Researcher: What surface does this nanobody cover on its target, a coiled coil domain-containing protein from Gammaproteobacteria?

Target: MSKSRDQMVAAIKAQLDETNEMLDDLEKKASKASSDAQAKYEEQIAKLQKQSEEVQTKLTEMAKAGEESWRELLAEAEKMRDAFIHSINYFRSQL

Starting nanobody: QVQLQESGGGLVQAGGSLRLSCAASGSISTINSMGWYRQAPGKQRELVAAITRGGRTNYANSVKGRFTISRDNAANTVYLQMNSLKPEDTAVYYCNVNAFDIYIGPQNYWGQGTQVTVSS

Structure prediction before any mutation:
């Protein structure tokens, strides 16, 4: 398989791991919120975790892709990673 | 594929303690979460405790203050320390792991279950 594809998969995976650490920290902060706010925060955290899993799924698609298609999947994975990071930063601003 | 090895169950008198362990092995890039569920005869499987990659814990109300979940990220192992056990805790306990492998994707895996029996 392409060395370049494997390098890009690893790079995005590393960035996803860093973003998931940010999500883990937000989960801890949200757990200290008032009981009135916690249901809303738990719902938002669940949506963020689903976004993270969607990036993981896209990474799998990219890792399994042939030479002609993995670069298009890379562009999609980068967009999904960026959307996930944006969602994380938006949630952080509301805590 | 991911394999889960559970251990630590058994028979104990009420008020006693047990420590469950579950080690995950196989094709794993990261573990998203780990947890323990239990199922008593004639009842639905229920969450006992879960722990996220970052260490945030969640417990069923019936076990809060008595059970402690922890994980060893280097060993891909989750533990459940069960103190002050009651006959109502009698069940088969199942390890649950959400693990990501680059070629398989994110998946939930379940252990075979370990019996915990608490005598009065």
């Amino acid at each position: 398989m392409s060395k370049s594809r494997d390098q890009m998969v690893a790079a995005i995976k590393a960035q996803l791991d860093e973003t998931n650490e940010m999500l883990d920290d937000l989960e801890k902060k949200a757990s200290k919120a008032s009981s009135d706010a916690q249901a809303k925060y738990e719902e938002q955290i669940a949506k963020l975790q689903k976004q993270s899993e969607e990036v993981q799924t896209k990474l799998t698609e990219m890792a399994k892709a042939g030479e002609e298609s993995w670069r298009e999947l890379l562009a999609e994975a980068e967009k999904m990673r960026d959307a996930f990071i944006h969602s994380i930063n938006y949630f952080r601003s509301q805590l | 594929q991911v394999q889960l090895q559970e251990s630590g169950g058994g028979l104990v008198q009420a008020g006693g303690s047990l420590r469950l362990s579950c080690a995950a092995s196989g094709s794993i890039s990261t573990i998203n979460s780990m947890g323990w569920y239990r199922q008593a005869p004639g009842k639905q499987r229920e969450l006992v405790a879960a722990i996220t990659r970052g260490g945030r814990t969640n417990y069923a109300n019936s076990v809060k203050g008595r059970f402690t979940i922890s994980r060893d990220n280097a060993a891909n192992t989750v533990y459940l320390q069960m103190n002050s056990l009651k006959p109502e805790d009698t069940a088969v306990y199942y390890c649950n792991v959400n693990a990501f492998d680059i070629y398989i994707g994110p998946q939930n895996y379940w252990g075979q279950g370990t019996q915990v029996t608490v005598s009065s």

Modeller: It covers a helical face that mixes acidic, polar and hydrophobic side chains. The binder's CDR2 lies by target Asp24 and Glu27, while CDR1 and CDR3 meet the stretch from Gln56 to Ala63. Numbering is sequential along each chain and follows no antibody scheme. All structures and binding effects here are computed, and none is an experimental finding.

Researcher: What does R53S, in the binder's CDR2, do?

Modeller: It is predicted to destabilize the complex greatly. Binder Arg53 lies against target Asn20 and Asp24 and forms a salt bridge with the latter. With serine, no reliable binding pose emerges, probably because it has neither the reach nor the charge for that acidic spot. The starting design remains the current lead.

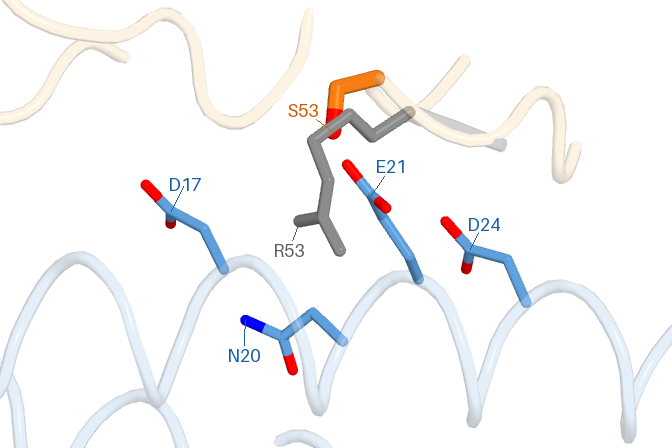
R53S near target Asn20 and Asp24, with the old side chain gray, the new one orange and target residues blue. Only one of the repeated predictions is pictured each time, with dashes for its possible hydrogen bonds; the text goes by what most predictions agree on, which may be fewer bonds.

Researcher: And T52G, next door?

Modeller: Computed binding goes up, and this becomes the current lead. Binder Thr52 only grazes target Glu27, and glycine makes no lasting contact, so the contacts don't explain the gain.

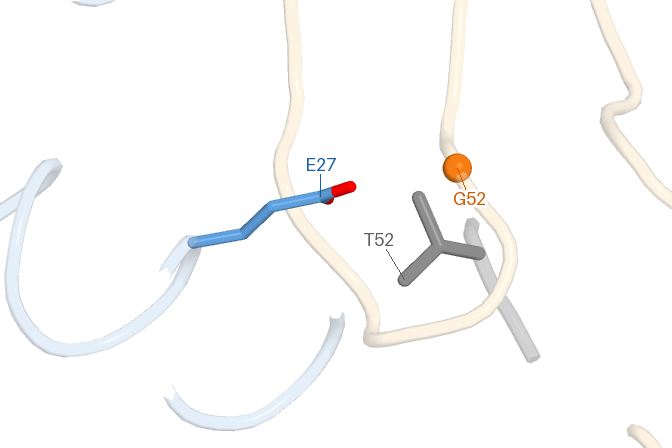
T52G beside target Glu27.

Researcher: What about N98R with P106R, both in CDR3?

Modeller: Computed binding drops sharply, so neither is kept. Binder Asn98 hydrogen-bonds to target Glu53, whereas Arg98 finds no stable partner. Arg106 hydrogen-bonds to target Thr57 but gives up the proline's packing against Gln56 and Thr57. The pose shifts, costing binder Arg53 its packing with Asp24 and Gly105 its backbone bond to Thr60. Either edit could be responsible.

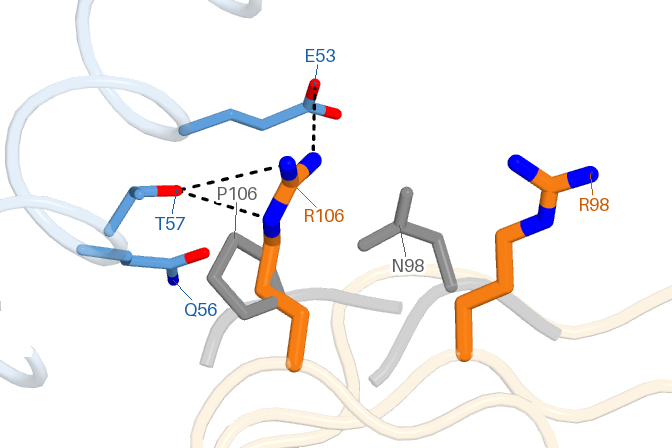
N98R and P106R with target Glu53, Gln56 and Thr57.

Researcher: How does G52T fare together with R56M?

Modeller: The pair is predicted to stabilize the complex and is carried forward. The restored binder Thr52 now hydrogen-bonds to target Glu27, as does the backbone of Gly54. Met56 gives up the arginine's salt bridge to Glu27, but still rests against Glu27 and Ile45 and adds Glu42. Binder Arg53 slips off Asn20. A nonpolar side chain may suit Ile45 and the glutamates' carbon stems, though the edits' effects can't be separated.

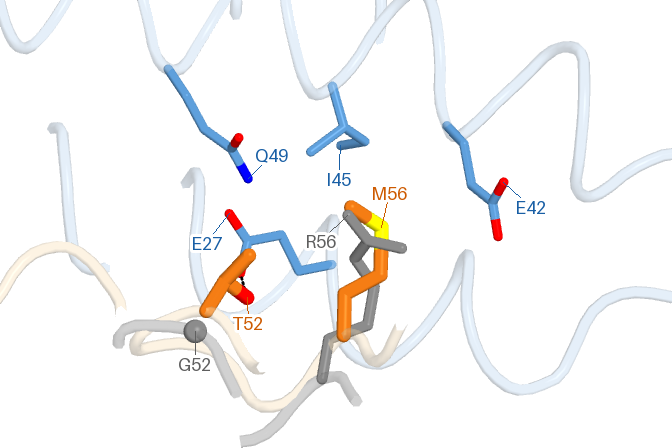
G52T and R56M among target Glu27, Glu42, Ile45 and Gln49.

Researcher: What happens with I102Y in CDR3?

Modeller: A large destabilization is predicted, and the current lead stays. Binder Ile102 nestles against target Val9, Lys13 and Leu59. Tyrosine keeps Val9, Lys13 and the backbone hydrogen bond to Thr60, but loses Leu59, while binder Phe100 picks up Lys13. A long, flat ring perhaps fits here less well than a compact branched side chain.

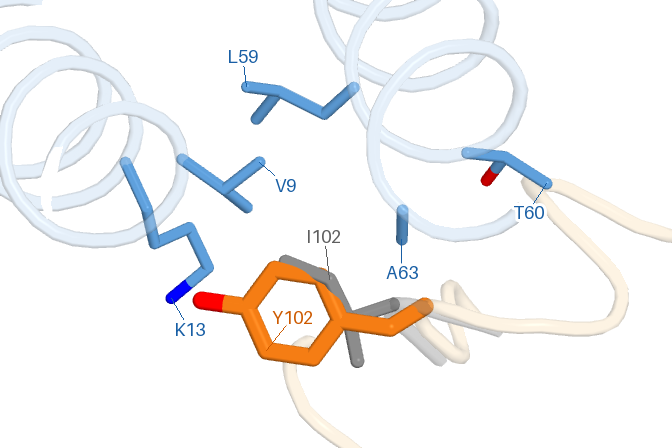
I102Y with target Val9, Lys13, Leu59 and Thr60.

Researcher: And F100S, in the same loop?

Modeller: Computed binding falls steeply, so Phe100 stays. Its ring lies against target Gln56, and serine offers a hydrogen bond there instead. Binder Thr30 and Pro106 gain packing, but Ile102 leaves Leu59, and the backbones of Ile102 and Gly105 both let go of Thr60. This suggests the ring helps seat the whole loop.

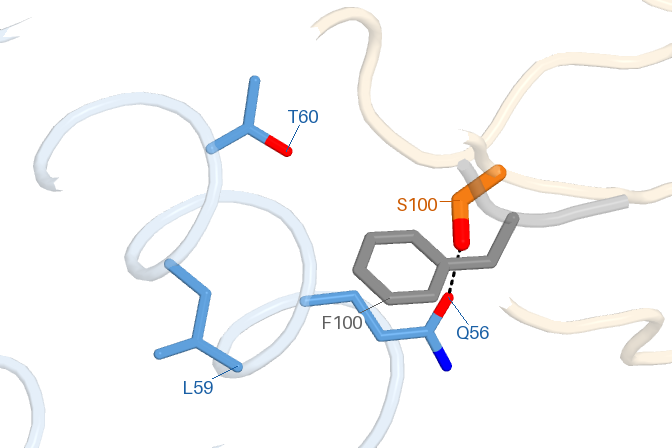
F100S near target Gln56, Leu59 and Thr60.

Researcher: What comes of combining G55L, I102H, G105N and P106G?

Modeller: Together they are predicted to destabilize the complex severely and are dropped. No dependable pose is found. In the current lead, binder Gly55 just brushes target Glu27, Ile102 covers the patch around Leu59, Gly105 bonds to Thr60 through its backbone, and Pro106 lies over Gln56 and Thr57. Changing glycines and a proline could reshape the loops, but no single edit can be blamed.

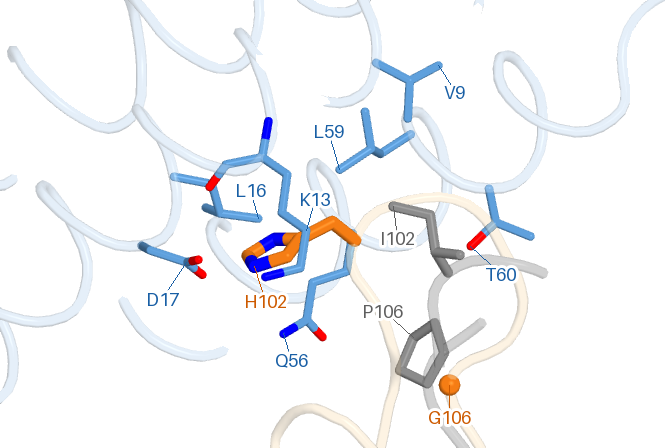
I102H and P106G, laid onto the earlier design's pose, near target Val9, Lys13, Gln56, Leu59 and Thr60.

Researcher: How about N32F in CDR1, with T52R, R53H and F100V?

Modeller: Computed binding goes far down, leaving the current lead in place. Binder Phe32 trades the asparagine's hydrogen bond to target Gln56 for packing along Gln49, Ser52 and Glu53. Arg52 bonds to Gln49 instead of Glu27, His53 turns the Asp24 salt bridge into a hydrogen bond, and Val100 still touches Gln56. Binder Met56 loses Ile45, and Ile102 loses Val9 and Leu59. The new contacts apparently don't make up for the old.

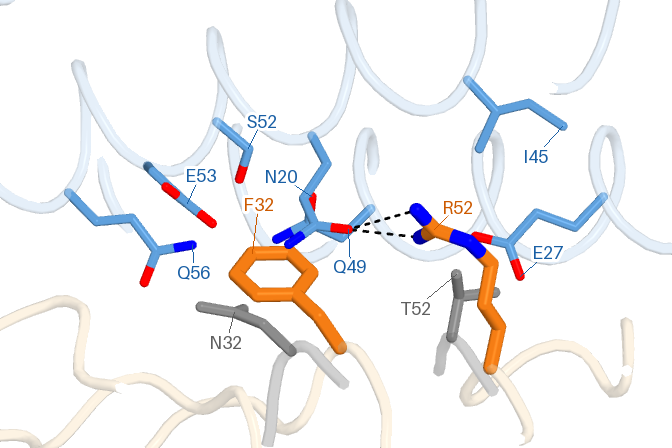
N32F and T52R with target Glu27, Ile45, Gln49, Ser52, Glu53 and Gln56.

Researcher: What does the trial of N98Y alone show?

Modeller: The edit is predicted to be strongly destabilizing and isn't kept. Binder Asn98 now only skims target Glu53, yet tyrosine leaves the pose unresolved. So light a contact doesn't explain the loss, though the base of CDR3 may lack room for a ring.

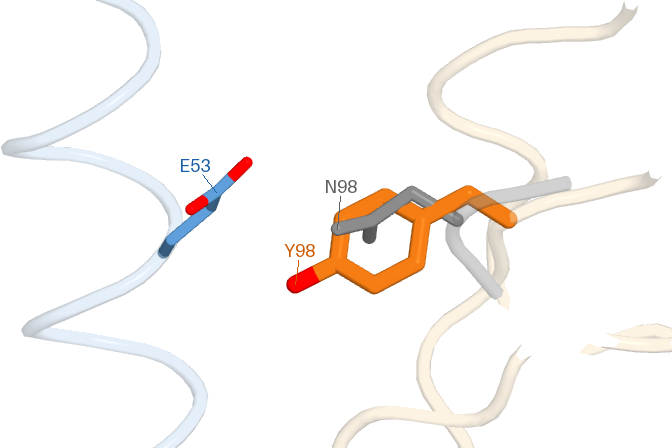
N98Y beside target Glu53.

Researcher: What about M56F, T57A, F100W and P106I together?

Modeller: Computed binding rises, and the set becomes the current lead. Binder Phe56 keeps the methionine's contacts and extends to target Ala30, Ser31 and Gln38, while position 57 stays marginal. Trp100 spreads from Gln56 to Lys13, Leu16 and Leu59, and hydrogen-bonds to Thr60 and the Gln56 backbone. Ile106 rests on Glu53 and Gln56, where proline met Gln56 and Thr57.

Elsewhere, binder Thr52 reaches target Gln49 and the Tyr103 backbone bonds to Lys64, while Ile102 leaves Val9 and Leu59, and Gly105 loses its Thr60 bond. Broader aromatic coverage is a plausible cause, but the gain belongs to the set.

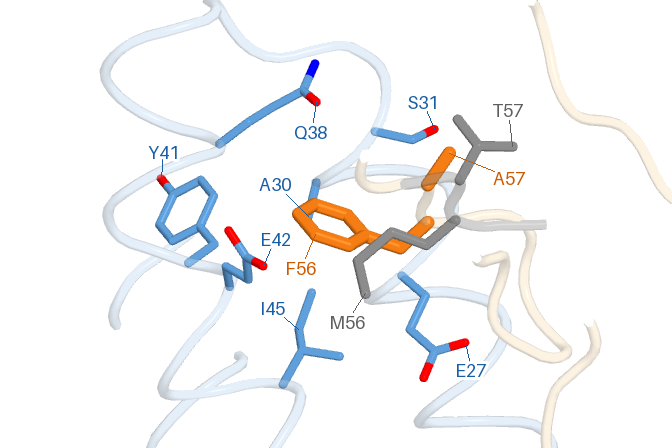
M56F and T57A with target Glu27, Ala30, Ser31, Gln38, Glu42 and Ile45.

Researcher: What do I104E and Q107E do in CDR3?

Modeller: Computed binding is essentially unchanged, and the current lead stands. Binder position 104 stays at the fringe of target Thr60, and 107 has no persistent contact either way. The new charges probably face solvent, and the loss of binder Tyr103's bond to Lys64 has little apparent cost.

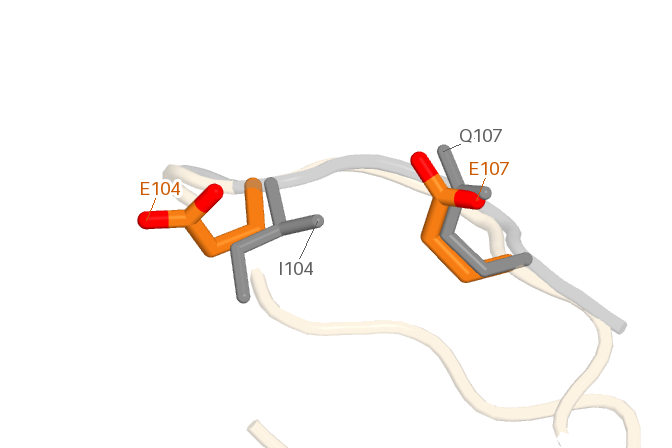
I104E and Q107E, with no target residue close enough to be drawn.

Researcher: And T52N, R53K, N98G and G105H?

Modeller: These are predicted to destabilize the complex heavily and are set aside. The variant has no trustworthy pose. It replaces binder Thr52, which bonds to target Glu27, and Arg53, which pairs with Asp24, along with the lightly engaged Asn98 and Gly105. Lysine keeps the charge without arginine's forked hydrogen-bonding group, but this trial can't show whether that matters.

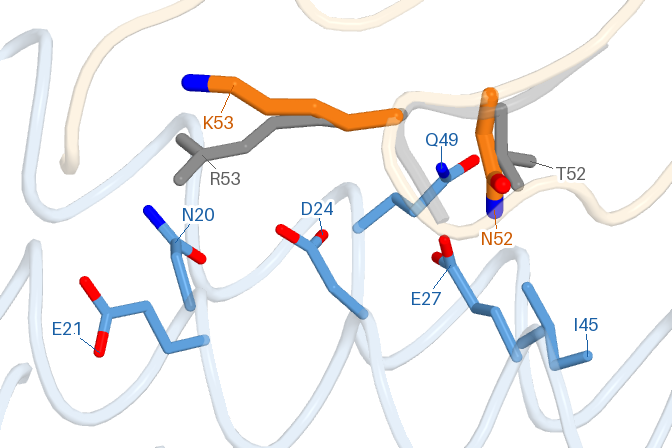
T52N and R53K, laid onto the earlier design's pose, near target Asp24, Glu27 and Gln49.

Researcher: What follows from G54Q, A57R, D101Y and I102V?

Modeller: Computed binding goes down a long way, so none is carried forward. Binder Gln54 reaches target Leu23, Ile45 and Gln49, but the glycine's backbone bond to Glu27 disappears. Thr52 also loses Glu27, and Phe56 leaves Ala30. Arg57 and Tyr101 contribute little, while Val102 keeps the Thr60 bond and touches Lys13 and Leu59. Despite added contacts from binder Arg53 and Tyr103, the disturbance around Glu27 may be decisive.

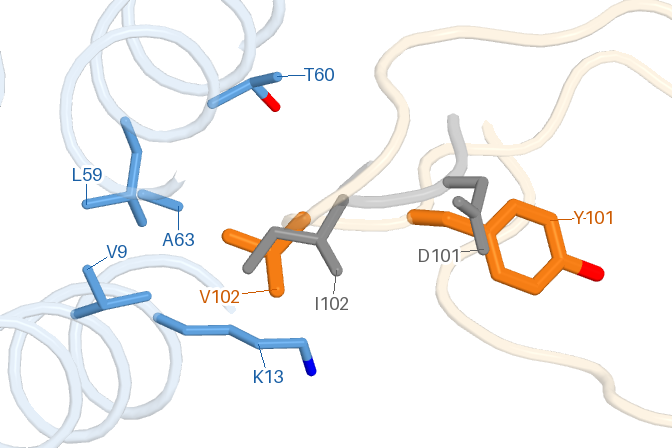
I102V and D101Y near target Lys13, Leu59 and Thr60.

Researcher: How does F56S with I106R turn out?

Modeller: The prediction is a major destabilization, and the current lead holds. No convincing pose remains. Serine could hardly cover the area binder Phe56 occupies between target Glu27 and Ile45, and arginine replaces Ile106's nonpolar contact with Glu53 and Gln56. Either could account for the loss.

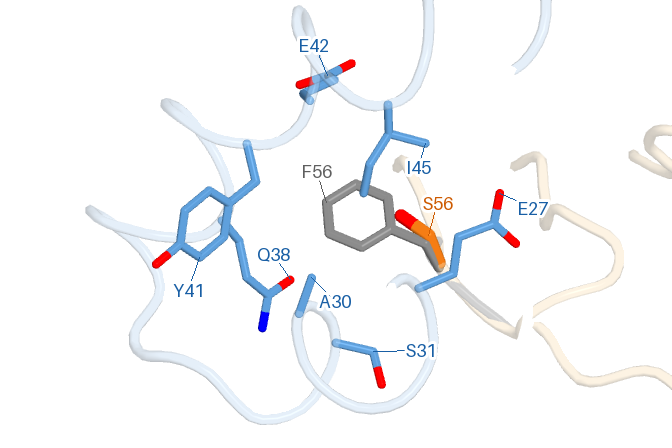
F56S, laid onto the earlier design's pose, with target Glu27, Ala30, Ser31, Gln38, Glu42 and Ile45.

Researcher: What about T52G on this design, paired with N108D?

Modeller: Computed binding holds about level, and the pair isn't adopted. Binder Gly52 gives up the threonine's hydrogen bond and packing, but the backbones of Gly55 and Phe56 now bond to target Glu27, which may compensate. Position 108 stays clear of the target, and binder Trp100 loses Leu16.

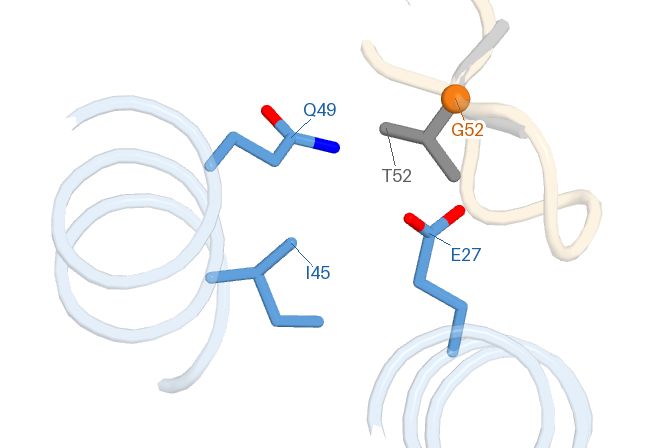
T52G near target Glu27, Ile45 and Gln49.

Researcher: And W100Y by itself?

Modeller: It is predicted to leave the complex about as stable, so Trp100 stays. Binder Tyr100 keeps the packing against target Gln56 and the hydrogen bonds to its backbone and to Thr60. It misses Lys13, Leu16 and Leu59, suggesting that tryptophan's extra reach is dispensable.

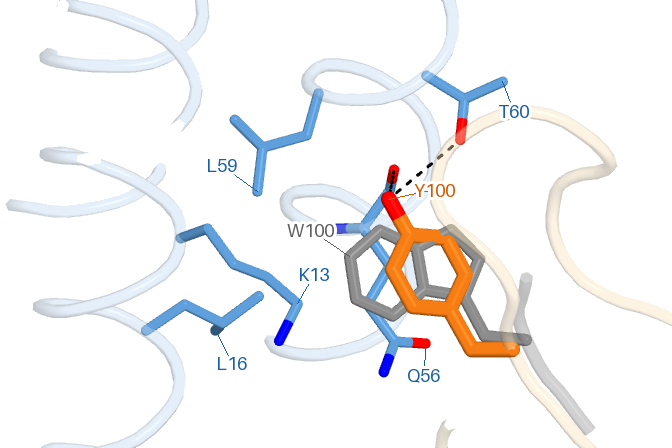
W100Y with target Lys13, Leu16, Gln56, Leu59 and Thr60.

Researcher: What do A57T and D101Y do?

Modeller: Computed binding hardly moves, and the current lead is retained. Binder Thr57 drops the alanine's faint contact with target Gln38, and position 101 remains at the edge of Thr60. Binder Ile102 regains Val9, while Tyr103 loses Lys64 and Ile106 loses Gln56. Both edited positions look peripheral.

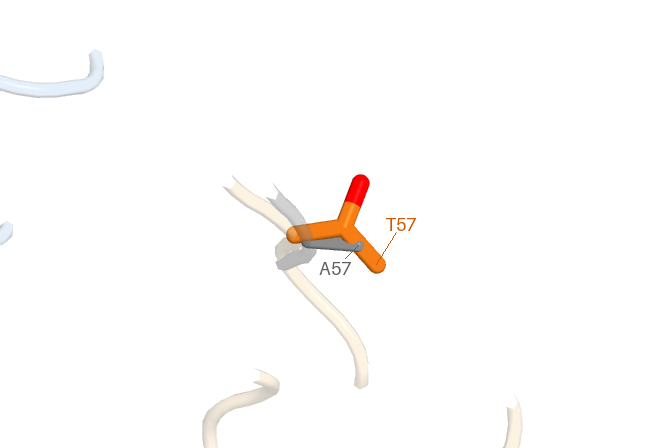
A57T, with no target residue close enough to be drawn.

Researcher: Which design is best overall?

Modeller: The one carrying R56F, T57A, F100W and P106I relative to the start. Its computed binding is far higher, and its interface is predicted with confidence.

Final nanobody: QVQLQESGGGLVQAGGSLRLSCAASGSISTINSMGWYRQAPGKQRELVAAITRGGFANYANSVKGRFTISRDNAANTVYLQMNSLKPEDTAVYYCNVNAWDIYIGIQNYWGQGTQVTVSS

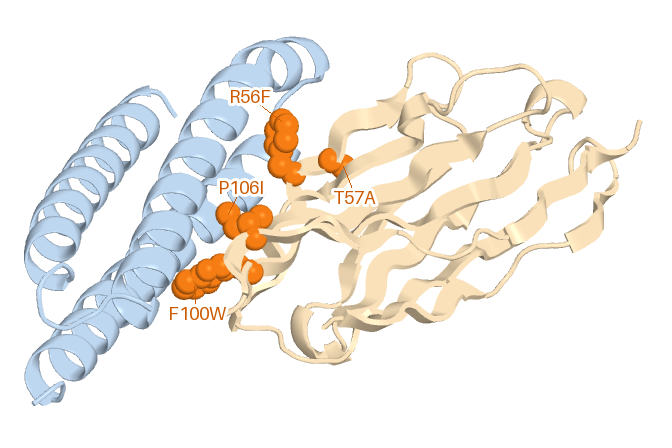
The final complex, with the target pale blue, the binder pale orange and side chains that differ from the start as orange spheres.

Researcher: So what does this target want from a binder?

Modeller: The predictions favor a grip through both CDR2 and CDR3. In CDR2, that means Arg53 against target Asp24, hydrogen bonds to Glu27 with Gly54 retained, and a large nonpolar residue at 56 over Ile45. Position 52 accepts threonine or glycine. In CDR3, they favor tryptophan or tyrosine at 100 against target Gln56 and Thr60, and a branched aliphatic residue at 102 with its backbone bonded to Thr60. Isoleucine at 106 and CDR1's Asn32 complete the contact around Gln56, though neither is tested alone.

Binder positions 57, 101, 104, 107 and 108 appear tolerant of some change. The predictions argue against serine at 53 or 100 and tyrosine at 98 or 102, and, less certainly because those edits come in combinations, against serine at 56 or arginine at 106.